Mutating a nanobody against a Calidithermus DUF4279 protein

Our target is a DUF4279 domain-containing protein from Calidithermus: MRVRAGLEVRLLKALDPERFSKVVGLWPTRARRKGEDGAETALWALETPWLEAPDPQDALRTLLEPLKAKAPLLAVLVEQKAVRVGFSCTVEAAGATSLELDPDALALLARLEAAVRLELRPAPAPDPLGRPLN

Our starting binder is a nanobody, numbered sequentially along its chain: QVQLVESGGGLVQAGGSLRLSCAASGYLSDDYAIGWFRQAPGKEREGVAAMDLKYGVKLYADSVKGRFTISRDKGKNTVYLQMDSLKPEDTATYYCAAMRYLLDFNNPDQWGQGTQVTVSS

The two are predicted to dock like this:
């Protein structure tokens, strides 16, 4: 089973990705300035690689842990409409799976007024040419 | 503050196996993640595998997936890298490193001194 998660922050007003990174003390994996590639708003994103976790919720906690320390500042920026926050998580598993969000995760996401997108899908077939089957 | 000591390096033939150990001296909080990195002569250091100590979440470089396994012995305060199906291109100095969060994989706080792995054909 593998999990990929991301926090996407749309930067509103005159806030740019480099200034946002310095203010919050977190560095993005992907960023885009307003107007770049036709974008109407600047974007700052912190996205995980594919993670292997015993439980999908543990992978979420790994992403959300550093955000807990920054939640007061982020919540102020949300309240001032300086940013808009989205959260996404994709779980790939061989069989039926579920994702449980604990109360601390829900409280954090609600405090940030984050739009949440969850996707649970089957794992892709093993690559017959890329690695041993056994 | 913690100090990291790698061990288990050596010379091995292609197709062989080695197990690297990263022992932490001092207090190593479960809030840390431990990663393995390697550097071949004339190349940039690259990440190989990492895990967070609190949740057991793991990541691997594509070049080692299915061959390498990162694990922890909490009782011995030790993180391991099991390296199977070794190839000559795995030859490098291997370092363990500690970081505050798994997502800080590119900015470790502390490094070990390294252990040499040489894979002969």
């Amino acid at each position: 089973m593998r999990v990929r998660a991301g926090l996407e922050v749309r930067l509103l007003k005159a806030l740019d990705p480099e200034r946002f990174s310095k203010v919050v003390g977190l560095w993005p994996t992907r960023a885009r300035r307003k107007g770049e590639d036709g974008a109407e708003t600047a974007l700052w994103a912190l996205e995980t690689p594919w993670l292997e976790a015993p439980d999908p919720q543990d992978a979420l906690r790994t992403l959300l842990e550093p955000l807990k320390a920054k939640a007061p500042l982020l919540a102020v920026l949300v309240e001032q409409k300086a940013v808009r926050v989205g959260f996404s998580c994709t779980v790939e598993a061989a069989g039926a799976t579920s994702l449980e969000l604990d109360p601390d995760a829900l409280a954090l996401l609600a405090r940030l007024e984050a739009a949440v997108r969850l996707e649970l899908r089957p794992a892709p077939a093993p690559d017959p040419l890329g690695r041993p089957l056994n | 503050q913690v100090q990291l000591v790698e061990s288990g390096g050596g010379l091995v033939q292609a197709g062989g196996s080695l197990r690297l150990s990263c022992a932490a001296s001092g207090y190593l909080s479960d809030d840390y993640a431990i990663g393995w990195f390697r550097q071949a002569p004339g190349k940039e250091r690259e990440g190989v595998a990492a895990m967070d100590l609190k949740y057991g979440v793991k990541l691997y470089a594509d070049s080692v997936k299915g061959r390498f396994t990162i694990s922890r012995d909490k009782g011995k305060n030790t993180v391991y890298l099991q390296m199977d199906s070794l190839k000559p291109e795995d030859t490098a100095t291997y370092y363990c490193a500690a970081m505050r969060y798994l997502l800080d994989f590119n900015n470790p706080d502390q490094w070990g001194q390294g252990t040499q792995v040489t894979v002969s054909s």

Every structure and every judgment of binding here comes from computation rather than experiment.

1. Leucine in place of Gly56, in the binder's CDR2, is predicted to leave binding about as it is. Glycine only grazes the target's loop residues Glu52 and Pro54, and leucine does the same. There seems to be room for a side chain but little for it to grip, so the starting design remains the running best.

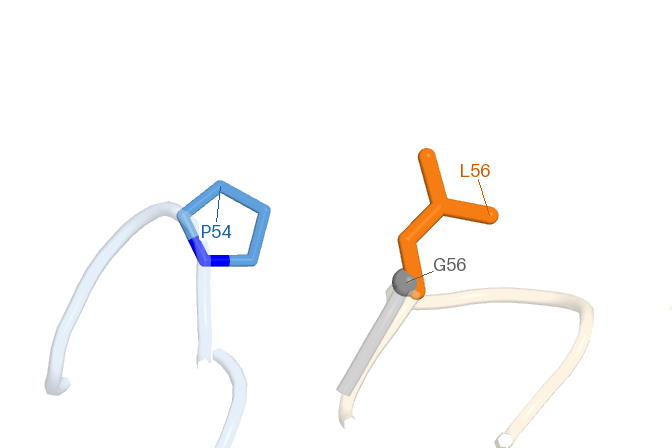
Leucine in place of Gly56 near target Pro54, with the old residue gray, the new one orange and the target blue. Here and below, any dashes link polar atoms that lie close in one sampled model; the discussion ignores those that don't recur across predictions.

2. We examine leucine in place of Val57 with methionine in place of Tyr101, and the predicted result is a large loss. In the running best, Val57 of CDR2 nestles between the target's loop residues Leu51 and Ala53 and its helix residues Asp58 and Ala59. Tyr101 of CDR3 lies against Glu65 and Pro66, farther along that helix. The variant cannot be placed reliably, so we cannot read its contacts or divide the blame.

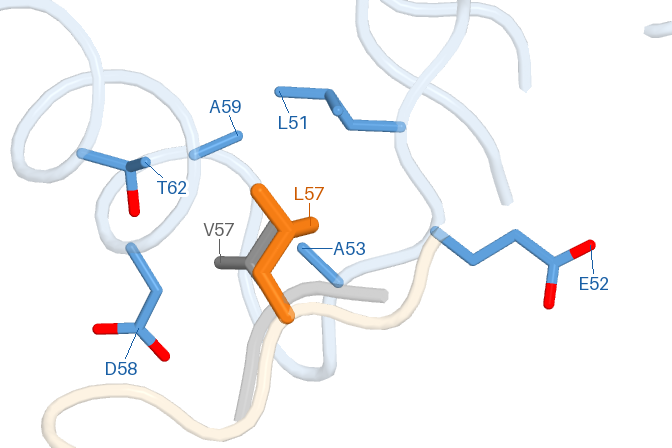
Leucine in place of Val57, overlaid on the earlier pose, with target Leu51, Ala53, Asp58 and Ala59.

3. Methionine in place of Leu59 and tyrosine in place of Leu102: predicted binding deteriorates sharply. The binder's Leu59 rests on target Pro49 and Leu51, and its Leu102 on target Thr62. A more flexible chain might fit the first site loosely, and a ring might crowd the second, but no dependable pose emerges to tell us.

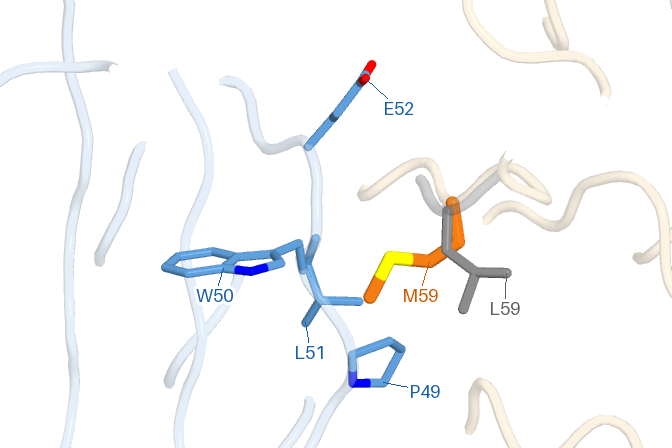
Methionine in place of Leu59, overlaid on the earlier pose, with target Pro49, Trp50, Leu51 and Glu52.

4. Per the model, aspartate in place of Tyr101 probably impairs recognition severely. The binder gives up the ring that covers target Glu65 and Pro66, and its position becomes uncertain. Aspartate offers proline little nonpolar surface and may also be repelled by the glutamate.

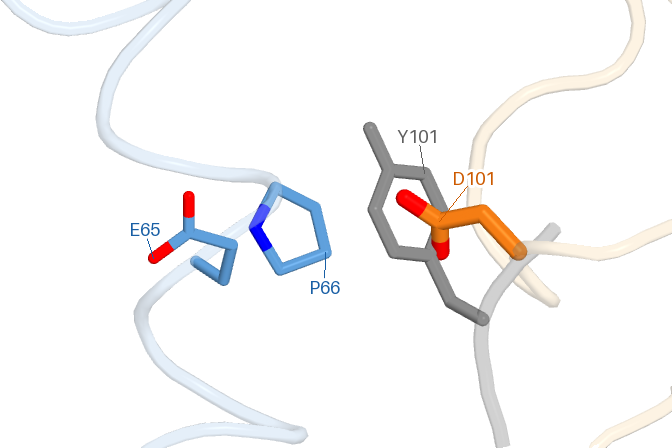
Aspartate in place of Tyr101, with target Glu65 and Pro66.

5. For isoleucine in place of Tyr101, the predicted direction is steeply downward. Again we have no trustworthy pose. Isoleucine is uncharged and hydrophobic, so repulsion cannot be the whole story here. The target's Glu65 and Pro66 seem to favor the reach and flat face of a ring.

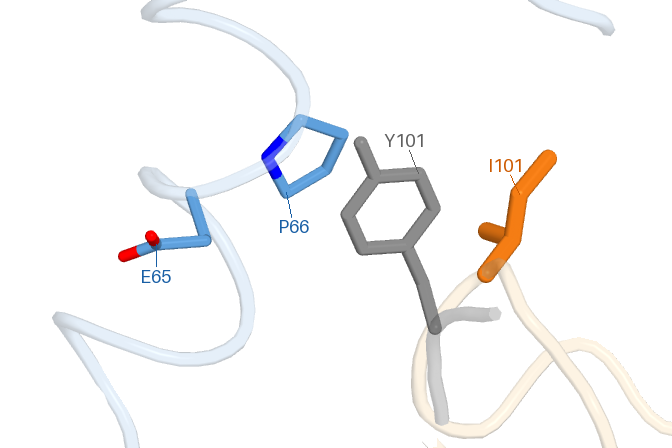
Isoleucine in place of Tyr101, overlaid on the earlier pose, with target Glu65 and Pro66.

6. Isoleucine in place of Tyr55, with phenylalanine in place of Leu103, is expected to lower affinity greatly. The binder's Tyr55 lies along target Asp58 and Arg61 and hydrogen-bonds to Glu65, a bond isoleucine cannot make. Its Leu103 fits against the target's strand residues Leu46 and Thr48 and helix residue Leu63, where a ring may be too bulky. The variant finds no convincing placement, and either mutation could be responsible.

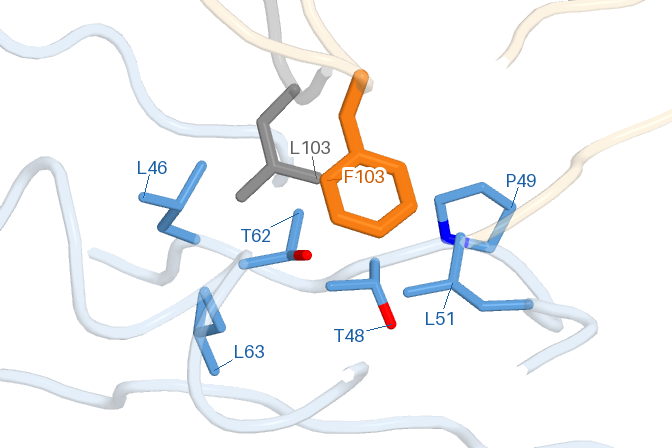
Phenylalanine in place of Leu103, overlaid on the earlier pose, with target Leu46, Thr48 and Leu63.

7. Methionine in place of Tyr101, now on its own, is predicted to weaken binding, though less than aspartate or isoleucine does. Methionine keeps target Pro66 and reaches Leu26, but lets go of Glu65. Elsewhere, binder Asp52 loses its hydrogen bond to target Thr62, and binder Val57 loses contact with target Ala53. A long, flexible chain apparently stands in for the ring only partly, and the effect spreads to CDR2.

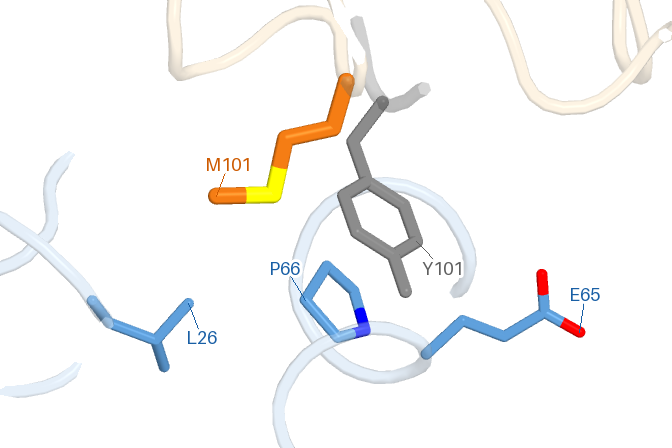
Methionine in place of Tyr101, with target Leu26, Glu65 and Pro66.

8. With asparagine in place of Tyr55 and tyrosine in place of Leu102, the computed result is a heavy loss relative to the running best. Asparagine can hydrogen-bond, but is probably too short to match tyrosine's reach from target Asp58 to Glu65. The binder's leucine beside target Thr62 is gone as well, and the pose is too uncertain to separate the effects.

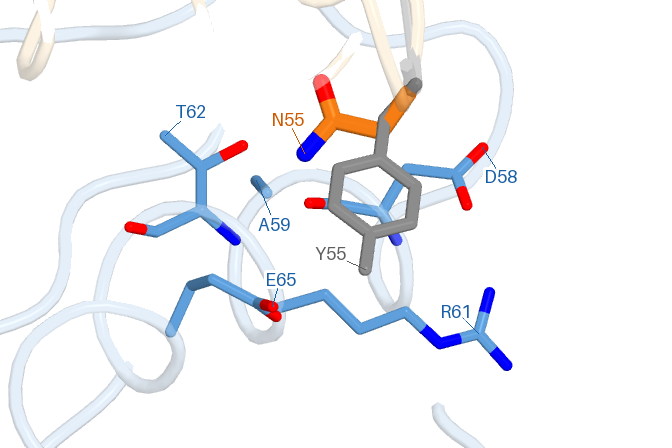
Asparagine in place of Tyr55, overlaid on the earlier pose, with target Asp58, Arg61, Thr62 and Glu65.

9. Threonine in place of Val57: predicted binding falls far below the running best. These side chains have nearly the same shape, with a hydroxyl replacing a methyl, yet the model can no longer settle on a pose. The likely reason is the cost of burying a polar group against the target's nonpolar Leu51, Ala53 and Ala59.

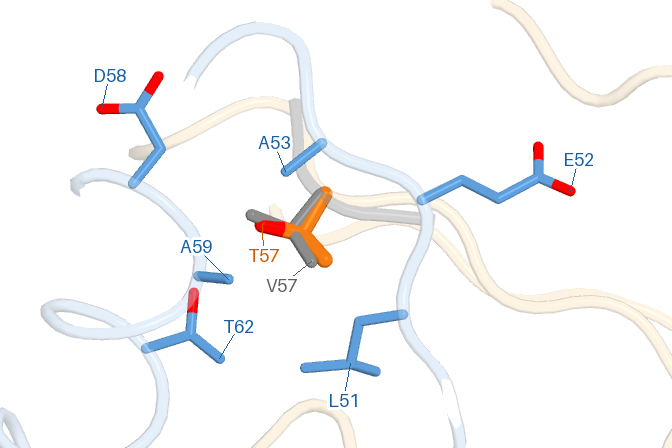
Threonine in place of Val57, overlaid on the earlier pose, with target Leu51, Ala53, Asp58 and Ala59.

10. Per the model, tryptophan in place of Phe105 probably enhances recognition of the target. Neither ring at this CDR3 position makes a consistent contact with the target in this comparison, so the contacts do not explain the gain. The larger ring may help shape the loop, but that is a guess. We carry Trp105 forward in the new running best.

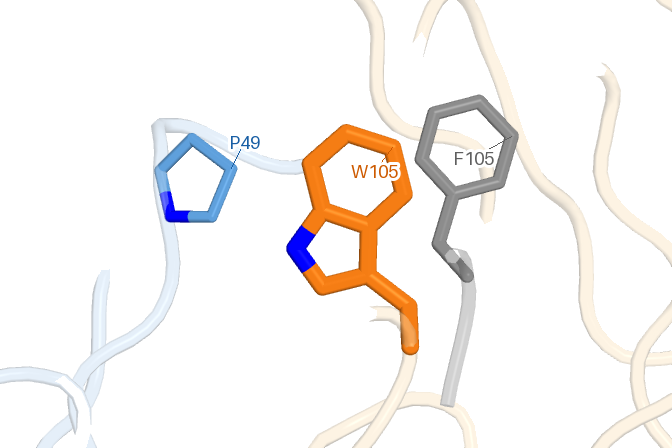
Tryptophan in place of Phe105, with target Pro49.

11. For isoleucine in place of Leu102, predicted binding heads sharply downward. In the running best, this leucine only brushes target Leu51 and Thr62, yet its isomer leaves the binder without a reliable pose. Such light contacts hardly account for that. Branching next to the backbone may disturb CDR3 between binder Tyr101 and Leu103.

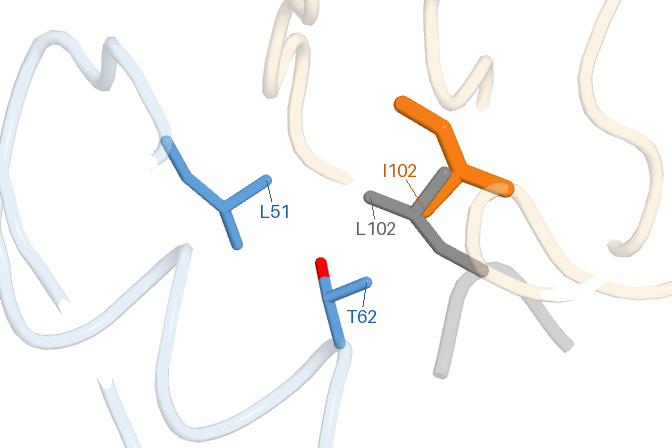
Isoleucine in place of Leu102, with target Leu51 and Thr62.

12. Isoleucine in place of Leu28, with aspartate in place of Tyr101, is expected to cut affinity substantially. The binder's Leu28, in CDR1, has no lasting contact with the target, whereas its Tyr101 now spans target Leu26, Glu65, Pro66 and Ala69. No credible pose results. Aspartate alone was already very costly, making it the likelier cause.

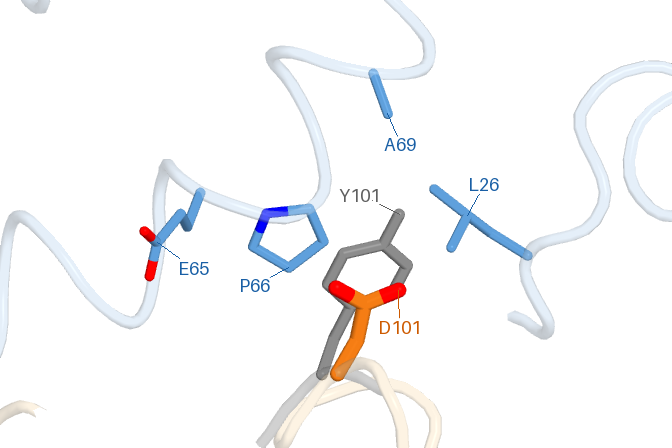
Aspartate in place of Tyr101, with target Leu26, Glu65, Pro66 and Ala69.

13. Proline in place of Tyr55 is predicted to weaken binding greatly. In the running best, the tyrosine lies across target Asp58, Arg61 and Thr62, while proline keeps only Asp58. Binder Leu102 settles against target Thr62, but this does not make up the loss. Proline seems too short to cover the helix, and may also constrain the CDR2 backbone.

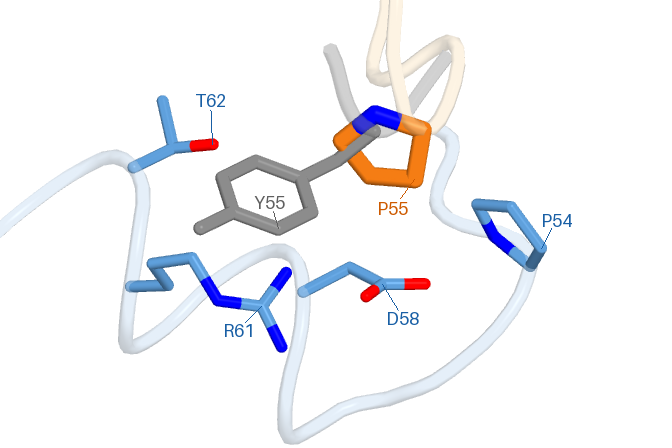
Proline in place of Tyr55, with target Pro54, Asp58, Arg61 and Thr62.

14. We examine tyrosine in place of Lys58 with methionine in place of Tyr101, and the prediction is a large loss. The binder's Lys58 hydrogen-bonds to target Glu52 backbone to backbone, which tyrosine could in principle also do, but the pose is too doubtful to check. Methionine removes the ring from the patch around target Pro66 and was unfavorable alone, so the effect of Tyr58 remains unknown.

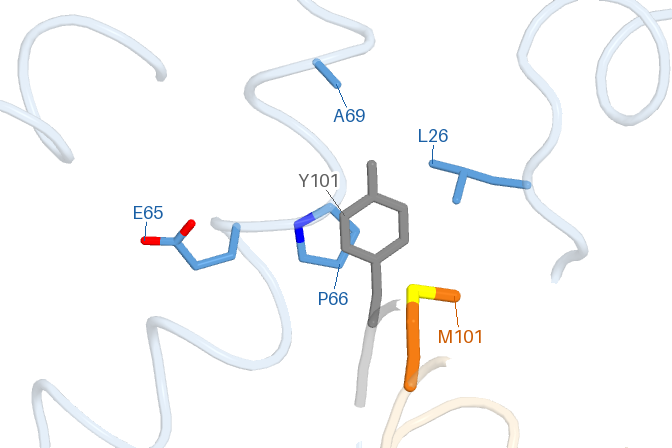
Methionine in place of Tyr101, with target Leu26, Glu65, Pro66 and Ala69.

15. Asparagine in place of Leu103 and glycine in place of Asp104: modelled binding drops steeply. In the running best, Leu103 sits against target Leu46, Thr48 and Pro66, and Asp104 against target Leu26. The variant makes one side chain polar and removes the other, possibly loosening CDR3, and it has no well-defined placement.

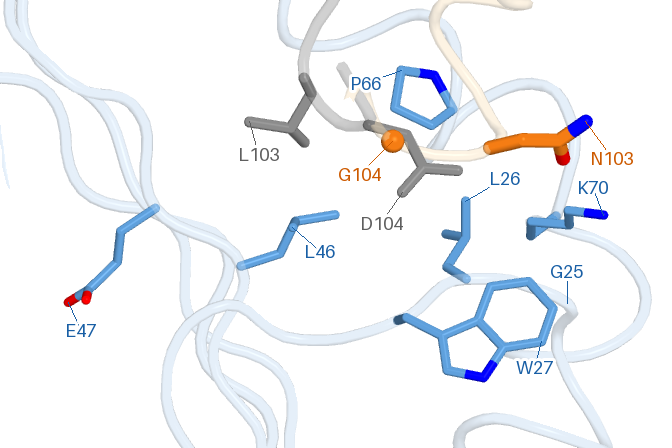
Asparagine in place of Leu103 and glycine in place of Asp104, overlaid on the earlier pose, with target Leu26, Leu46 and Pro66.

16. Per the model, asparagine in place of Leu103 alone probably impairs recognition severely. The pose is again unresolved, so this mutation does that damage without help from glycine. Asparagine is close to leucine in size, which suggests that the surface around target Leu46 and Pro66 needs a hydrophobic partner.

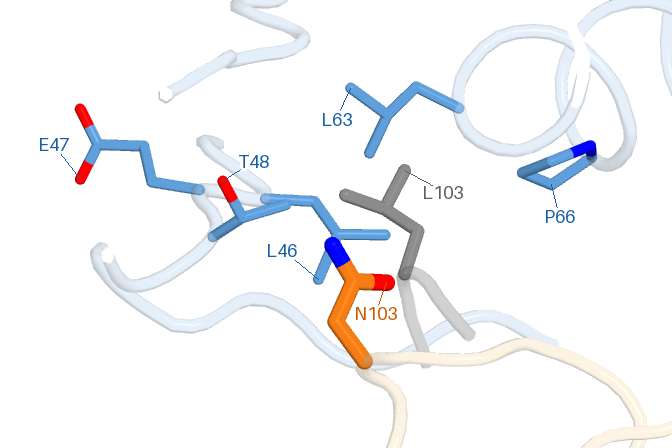
Asparagine in place of Leu103, overlaid on the earlier pose, with target Leu46, Thr48, Leu63 and Pro66.

17. For leucine in place of Gly56 together with leucine in place of Asn106, the predicted direction is upward. Before and after, binder position 56 just skims target Glu52 and Pro54, and binder position 106, in CDR3, just skims target Thr29. These contacts do not explain the gain. Leu56 alone was neutral earlier, which hints at Leu106, but that mutation is never tested alone. We keep both in the new running best.

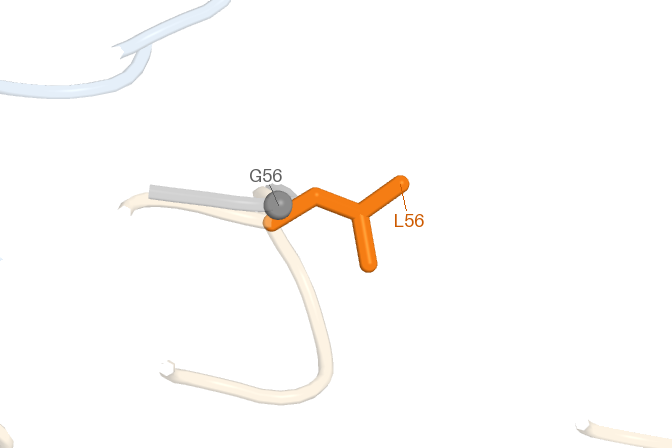
Leucine in place of Gly56, with no target residue near enough to be drawn.

The best design overall carries Leu56, Trp105 and Leu106. It is predicted to bind far better than the start, with moderate confidence in the modelled interface. Its sequence is: QVQLVESGGGLVQAGGSLRLSCAASGYLSDDYAIGWFRQAPGKEREGVAAMDLKYLVKLYADSVKGRFTISRDKGKNTVYLQMDSLKPEDTATYYCAAMRYLLDWLNPDQWGQGTQVTVSS

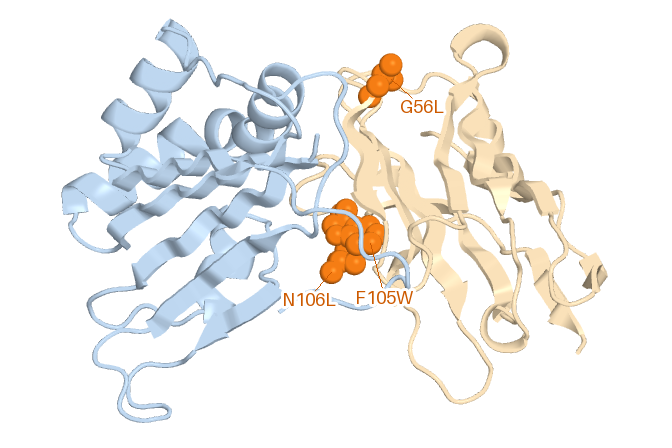
The whole final complex, with the target pale blue, the binder pale orange and the side chains that differ from the start as orange spheres.

So what does this target want? In CDR2, the predictions favor tyrosine at 55 across the target's Asp58, Arg61 and Thr62, and a small nonpolar valine at 57 between the target's loop and helix. Around them, binder Asp52 hydrogen-bonds to target Thr62, the backbone of binder Lys58 pairs with target Glu52, and binder Leu59 covers target Pro49 and Leu51, though none of these is tested alone.

In CDR3, the predictions favor tyrosine at 101 over the target's Leu26, Glu65, Pro66 and Ala69, leucine at 102, and a hydrophobic leucine at 103 against the target's Leu46, Thr48 and Pro66. They also favor tryptophan at 105, which rests on target Pro49 in the final model, and leucines at 56 and 106 taken together.

They argue against polar replacements at binder positions 57 and 103, against giving up the ring at 55 or 101, and against even isoleucine at 102. The predicted gains come from keeping that core intact and changing residues at its edge.